# Substitutions at the interface of a nanobody with PilZ

Target, pilus assembly protein PilZ: MSEDTAEAKNVISIAIKDKSVLYAAYMPFVKEGGLFIPTKKPFSIGQKLSLMITLLEDPEKFPIEAEVVWCTPSGAQANRAAGIGLQFTGGESSALKRKIEGLLVTSLQSDKPTHTL

Starting binder, a nanobody (VHH): EVQLVESGGGLVQPGGSLRLSCAASGRTSDIYVMGWFRQAPGQEREFVALINLILNTADYSDSAKGRFTISRDNAKNTVYLQMNSLKPEDTGVYFCAAVSKSSPGFWYWGQGTQVTVSS

Computed backbone of the complex, before any changes:
């Protein structure tokens, strides 16, 4: 038996400072929402991660749990270091999803409410 | 596996209008974001307008709001940028950009079309 099973988790801090970067990173087609994170670090599909997310100029931090559902398939470069797709699974992920979708909703129909999310 | 071809750039006087077009080909059913960036000489490529094809929403940079309109033609896999009230500061190369479900987080880019606003 090992007594080193304590909750020694690495919390990955991610700041998305640009709305156009957020547009590319947010995966609305993933159930419960997801984010693509550029990284050189190797991850495996199915791996569970704890993250701290900040968006744009908002100082609010979103602690979330996510699962790796995608790894970049680019085999010619630094494989698995290009990035990962995460599916939100827990923490404040529902609040994060609502915040992201509110930030990405704009006035295509200028006379309609666009930030109720 | 996604190709983007821009058209509609050119020389226009201040206050004028241009309509840019971007035709997507290849695996277009996987595209969920399309839009436009621009780059002036010596500057970084900057966001102009984007449309999310799943959420059916658009977003604009501060410099584009009120003057530019992004729209799409689903039947032709084409996105347009209507640019009105053009200013010399709008001069640059305009790039069509897209994000695909098969490569999330990465932009596909067209070759760019030159827009020059000058008297």
């Amino acid at each position: 038996m090992s007594e080193d099973t304590a909750e020694a988790k690495n919390v990955i801090s991610i700041a998305i400072k640009d709305k156009s970067v957020l547009y590319a990173a947010y995966m609305p087609f993933v159930k419960e929402g997801g984010l693509f994170i550029p990284t050189k670090k190797p991850f495996s599909i199915g791996q569970k991660l704890s993250l701290m997310i900040t968006l744009l100029e908002d100082p609010e931090k979103f602690p979330i749990e996510a699962e790796v559902v995608w790894c970049t398939p680019s085999g010619a470069q630094a494989n698995r270091a290009a990035g990962i797709g995460l599916q939100f699974t827990g923490g404040e992920s529902s609040a994060l999803k609502r915040k992201i979708e509110g930030l990405l909703v704009t006035s295509l129909q200028s006379d309609k409410p666009t930030h109720t999310l | 596996e996604v190709q983007l071809v821009e058209s509609g750039g050119g020389l226009v006087q201040p206050g004028g209008s241009l309509r840019l077009s971007c035709a997507a080909s290849g695996r277009t059913s996987d595209i969920y974001v399309m839009g436009w960036f621009r780059q002036a000489p010596g500057q970084e490529r900057e966001f102009v307008a984007l449309i999310n094809l799943i959420l059916n929403t658009a977003d604009y940079s501060d410099s584009a709001k009120g003057r530019f309109t992004i729209s799409r033609d689903n039947a032709k896999n084409t996105v347009y940028l209507q640019m009105n009230s053009l200013k010399p500061e709008d001069t640059g190369v305009y790039f069509c950009a897209a994000v695909s479900k098969s490569s999330p987080g990465f932009w596909y880019w067209g070759q760019g079309t030159q827009v020059t606003v000058s008297s």

The site centres on target residues Lys19 to Phe29, a helix and the loop after it, with Phe36, Trp70, Arg80 and the segment around Val105 nearby. Numbering is sequential along each chain and follows no antibody scheme. The structures and binding effects described here, however plausible, are computed and have not been measured. Each mutant is compared with the parent sequence, the best design up to that point, and every substitution is in the binder.

## The target helix and adjoining loop

The Lys101His variant is predicted to be a much weaker binder than the parent sequence. Lys101 in CDR3 lies against target Phe29, whereas the mutant cannot be placed reliably on the target. Lysine's long, flexible chain may follow the aromatic face better than a short, rigid imidazole can.

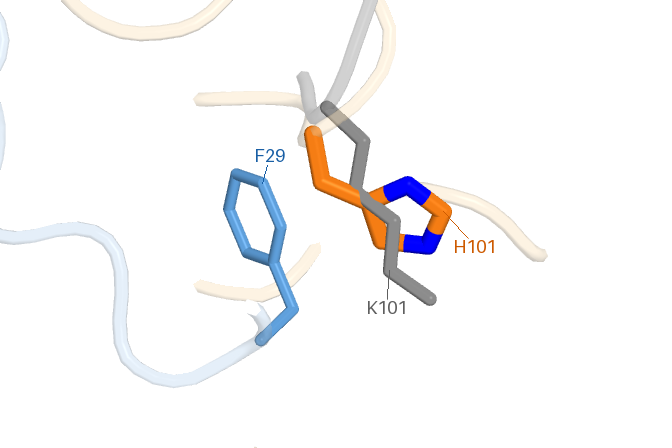
Lys101His beside target Phe29, with the old side chain in gray, the new one in orange and the target in blue. Each close-up shows one of several predicted models, with close polar atoms joined by dashes; a bond that most other predictions lack is treated as absent in the text.

With Ile54Val/Val99Gly in place, modelled engagement of the target is far worse. In the parent sequence, Ile54 of CDR2 covers target Pro28 and Phe29, and Val99 of CDR3 meets target Ala24. No dependable complex emerges for the mutant. Both substitutions remove nonpolar surface, and either could be responsible.

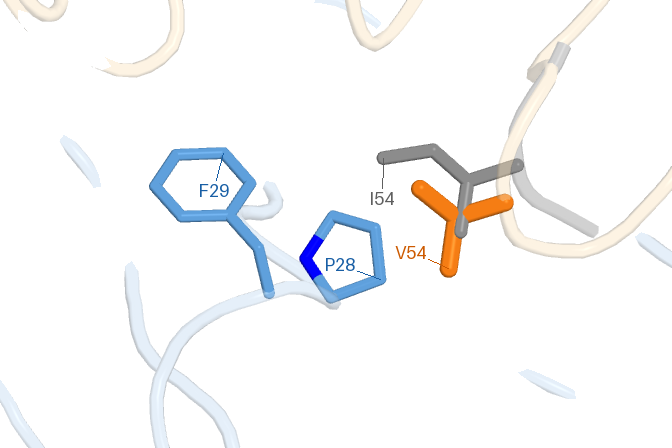
Ile54Val with target Pro28 and Phe29.

For predicted binding, Asp59Leu is detrimental. Asp59 in CDR2 forms a salt bridge with target Lys19 and rests against target Tyr23. The mutant's placement is uncertain, but leucine cannot pair with a positive charge, which probably explains the decline.

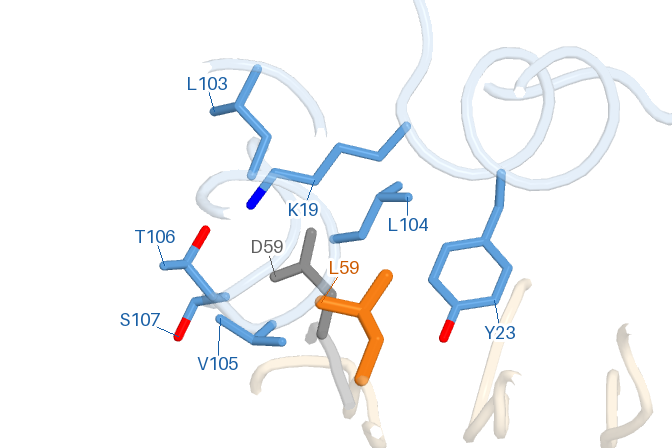
Asp59Leu with target Lys19, Tyr23 and Leu103 to Ser107.

## CDR3 near target Ala24 and Phe36

Should the binder carry Phe106Leu, its affinity is expected to fall. The binder's Phe106 contacts target Phe36, while leucine lies against target Arg80 instead. A broad aromatic ring may fit this position better than a branched aliphatic group.

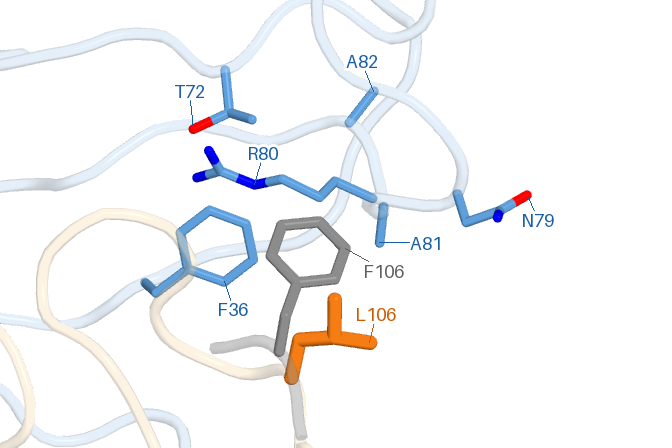
Phe106Leu with target Phe36, Thr72 and Asn79 to Ala82.

The Leu50Ile/Gly105His variant is computed to bind much more weakly, and its orientation is unresolved. Leu50 in CDR2 originally touches target Ser20 and Tyr23, and the backbone of binder Gly105 hydrogen-bonds to that of target Ala24. Histidine could obstruct this close approach, although altered branching at position 50 may also matter.

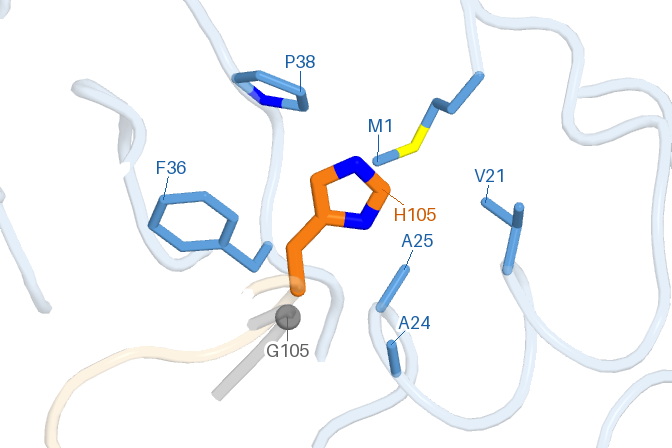
Gly105His among target residues including Ala24, Ala25 and Phe36.

With Phe106Tyr in place, the target is predicted to be engaged better, and this mutant becomes the parent sequence. Tyrosine gives up the contact with target Phe36 and only grazes target Ala24 and Ala81, so the contacts do not explain the gain. A hydroxylated ring may suit a partly exposed position.

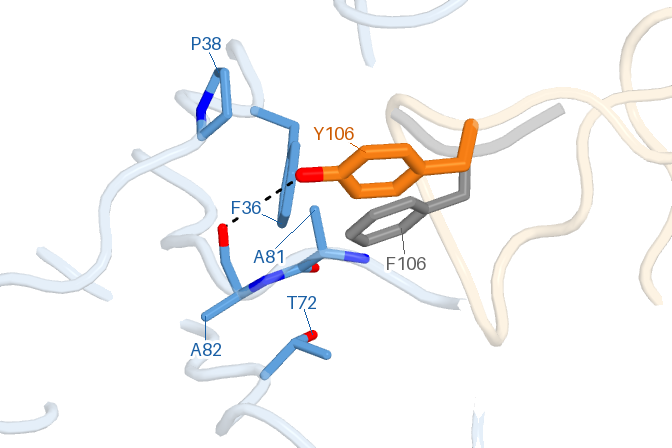
Phe106Tyr among target residues including Phe36, Pro38 and Ala81.

## The CDR loops around target Pro28 and Arg80

For modelled binding, Tyr32Phe/Leu55Tyr is unfavorable. In CDR1, Phe32 still meets target Pro28 and Phe29 but lacks the hydrogen bond from Tyr32 to the target Ala24 backbone. In CDR2, Tyr55 keeps leucine's contacts with target Pro28 and Glu101, adds a hydrogen bond to the latter and reaches target Val105. Binder Ile54 meanwhile parts from target Phe29. The losses seem to outweigh the gains, though neither substitution is tested alone.

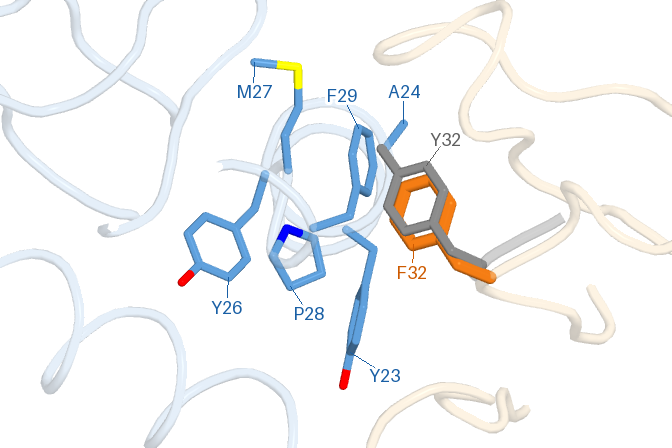
Tyr32Phe with target Tyr23, Ala24 and Tyr26 to Phe29.

Should the binder carry Ser103Lys, its predicted affinity drops sharply. Ser103 in CDR3 just brushes target Arg80, and no trustworthy arrangement is found with lysine. Repulsion between neighboring positive charges is a likely cause.

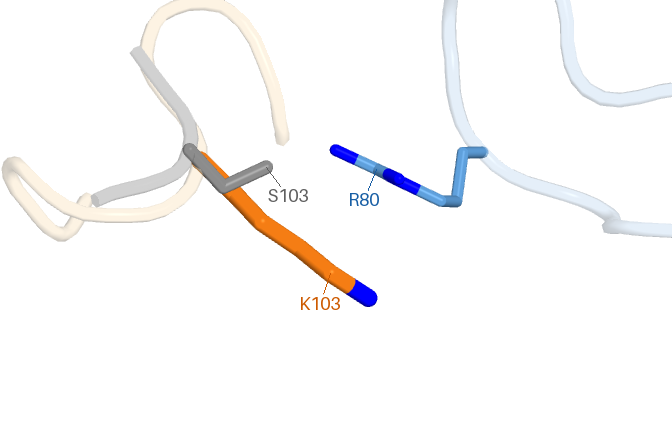
Ser103Lys beside target Arg80.

The Val99Ile/Pro104Leu variant is expected to be a far weaker binder and has no well-defined placement. In the parent CDR3, Val99 meets target Ala24, and Pro104 nestles against target Met27, Phe36 and Trp70. Larger side chains may crowd these surfaces, and losing proline may loosen the loop.

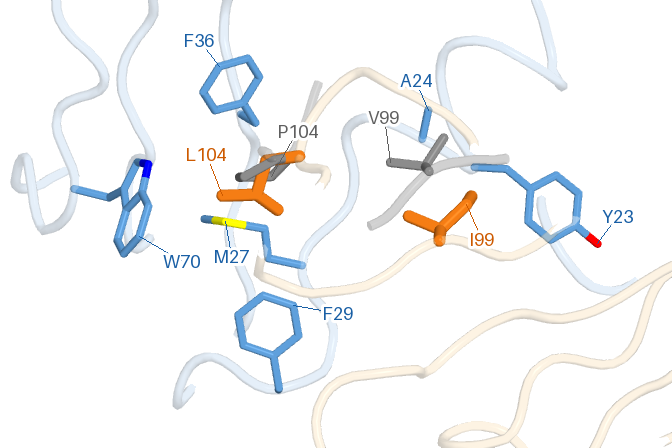
Val99Ile/Pro104Leu among target residues including Ala24, Met27, Phe36 and Trp70.

With Tyr32Met in place, computed engagement is much poorer, and the new contacts cannot be assigned. Methionine is hydrophobic, but it offers neither a flat ring for target Pro28 and Phe29 nor a hydroxyl for the target Ala24 backbone. Both features probably matter.

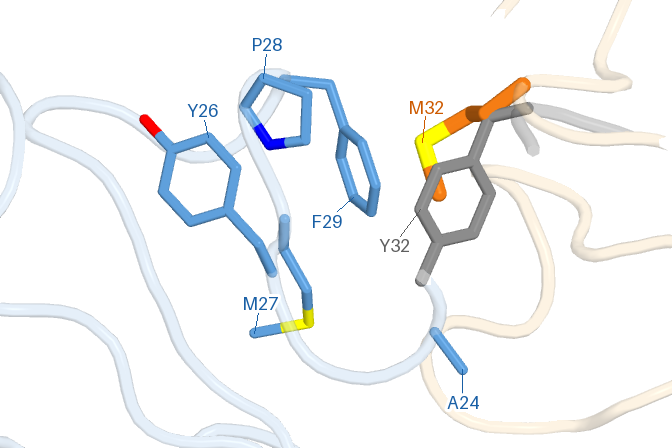
Tyr32Met with target Ala24 and Tyr26 to Phe29.

For predicted binding, Tyr32Trp is strongly detrimental, leaving no credible model of the complex. Aromatic character alone therefore appears insufficient. The larger indole may be unable to lie against target Pro28 and Phe29 while reproducing tyrosine's hydrogen bond to target Ala24.

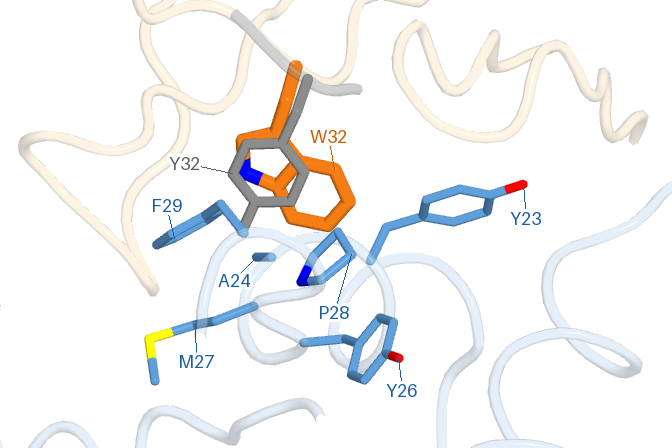
Tyr32Trp with target Tyr23, Ala24 and Tyr26 to Phe29.

## The flanks and nonpolar centre of the site

Should the binder carry Thr57Lys/Ser103Asp, its affinity is expected to rise, and both substitutions pass into the parent sequence. Where serine only brushed target Arg80, Asp103 packs against it and forms a salt bridge. Position 57 in CDR2 moves from target Val105 to Leu104. The binder also shifts, gaining a backbone hydrogen bond between its Ala58 and target Val105, and contact between its Trp107 and target Ser20. Charge pairing is an explanation consistent with Ser103Lys, but the benefit cannot be assigned to either substitution alone.

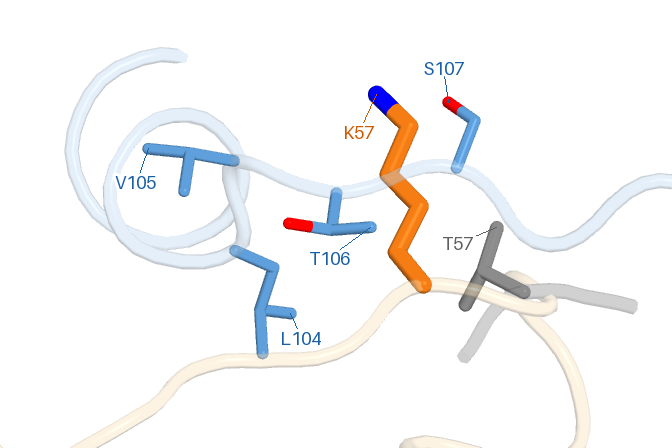
Thr57Lys with target Leu104 to Ser107.

The Leu55Pro/Pro104Ile variant is modelled as a much weaker binder, with no settled orientation. In the parent sequence, Leu55 contacts target Pro28 and Glu101, and Pro104 contacts target Met27 and Phe36. Adding proline to CDR2 and removing it from CDR3 could distort either loop.

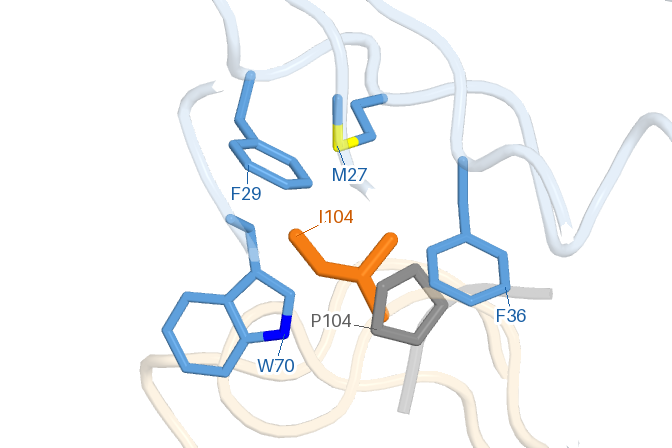
Pro104Ile with target Met27, Phe29, Phe36 and Trp70.

With Tyr32Asp in place, the target is predicted to be engaged far less well, and the binding geometry is uncertain. Aspartate is probably too short to replace the hydrogen bond to target Ala24, and it would bring a charge to the nonpolar surface of target Pro28 and Phe29.

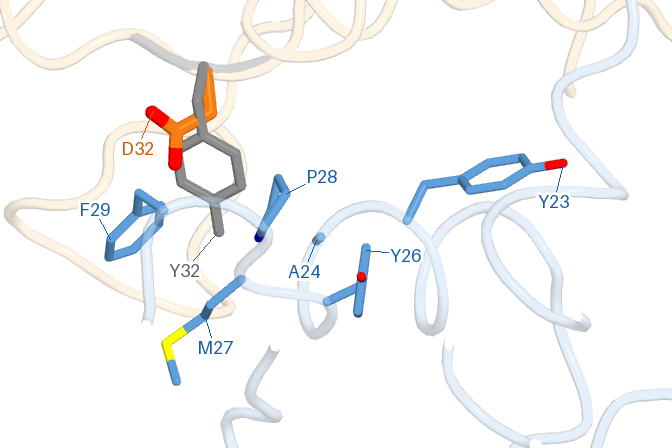
Tyr32Asp laid onto the parent's pose, with target Tyr23, Ala24 and Tyr26 to Phe29.

## CDR2 along target Leu104 to Leu108

For computed binding, Lys57Ser is highly detrimental. Lysine lies against target Leu104, whereas serine hydrogen-bonds to that residue's backbone and touches target Val105. The binder shifts, so that its Ala58 loses the backbone bond to target Val105 and its Asp59 leaves target Leu104, which its Leu55 now meets. Binder Tyr32 also switches its hydrogen bond from target Ala24 to the Tyr26 backbone. In this parent, lysine may help maintain the alignment of the wider interface.

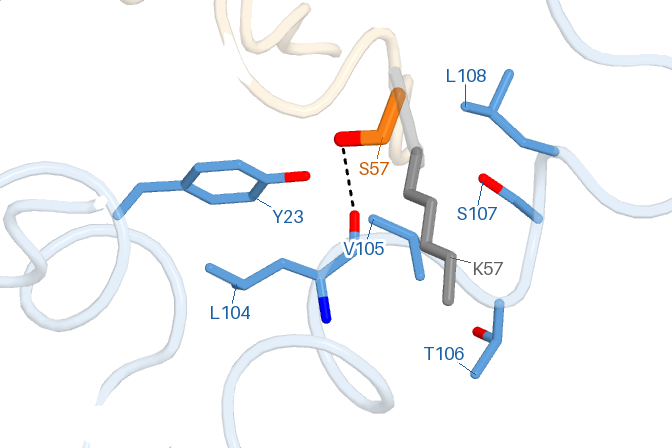
Lys57Ser with target Tyr23 and Leu104 to Leu108.

Should the binder carry Asn56Gly, its predicted affinity holds about steady, and the parent sequence is retained. Glycine preserves the backbone-to-backbone hydrogen bond with target Leu108 but loses asparagine's side-chain bond and packing there. Binder Glu1 gains a salt bridge with target Arg80, and binder Tyr32 a hydrogen bond to the target Tyr26 backbone. These gains may compensate, or the asparagine side chain may contribute little.

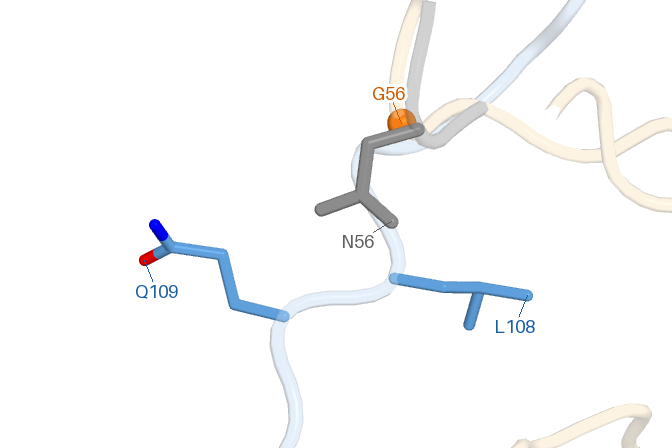
Asn56Gly with target Leu108 and Gln109.

## The whole interface

The best design carries Thr57Lys/Ser103Asp/Phe106Tyr: EVQLVESGGGLVQPGGSLRLSCAASGRTSDIYVMGWFRQAPGQEREFVALINLILNKADYSDSAKGRFTISRDNAKNTVYLQMNSLKPEDTGVYFCAAVSKSDPGYWYWGQGTQVTVSS

It is predicted to bind far better than the starting nanobody, with moderate confidence in the modelled interface.

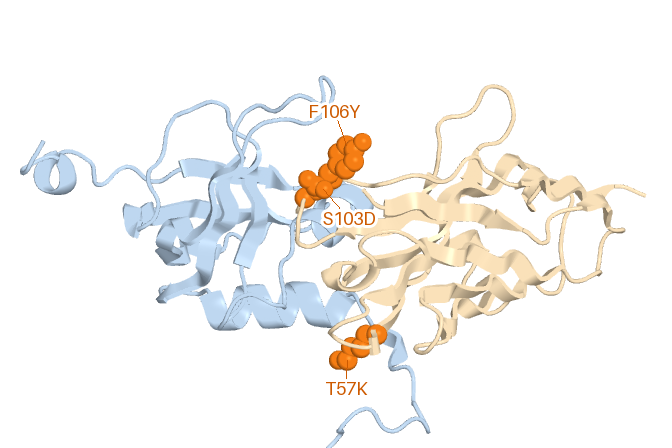
The final complex, with the target in pale blue, the binder in pale orange and the side chains that differ from the start as orange spheres.

The predictions favor a binder that covers the target's nonpolar patch and hydrogen-bonds to the nearby backbone. Tyrosine is preferred at binder position 32, where it spans target Pro28 and Phe29 and bonds to target Ala24. Binder Lys101 also suits this patch, and tyrosine is the best residue tried at 106. Binder Ile54, Val99, Pro104 and Gly105 appear worth keeping, although they are altered only in double mutants.

On the flanks, the models favor acidic side chains at binder positions 59 and 103, facing target Lys19 and Arg80. They also favor the long chain of binder Lys57 against target Leu104, alongside backbone pairing by CDR2, while position 56 tolerates glycine. They argue against replacing binder Tyr32, placing a positive charge at 103, removing the charge at 59, shortening Lys57 to serine and, less certainly, adding bulk where CDR3 closely approaches the target.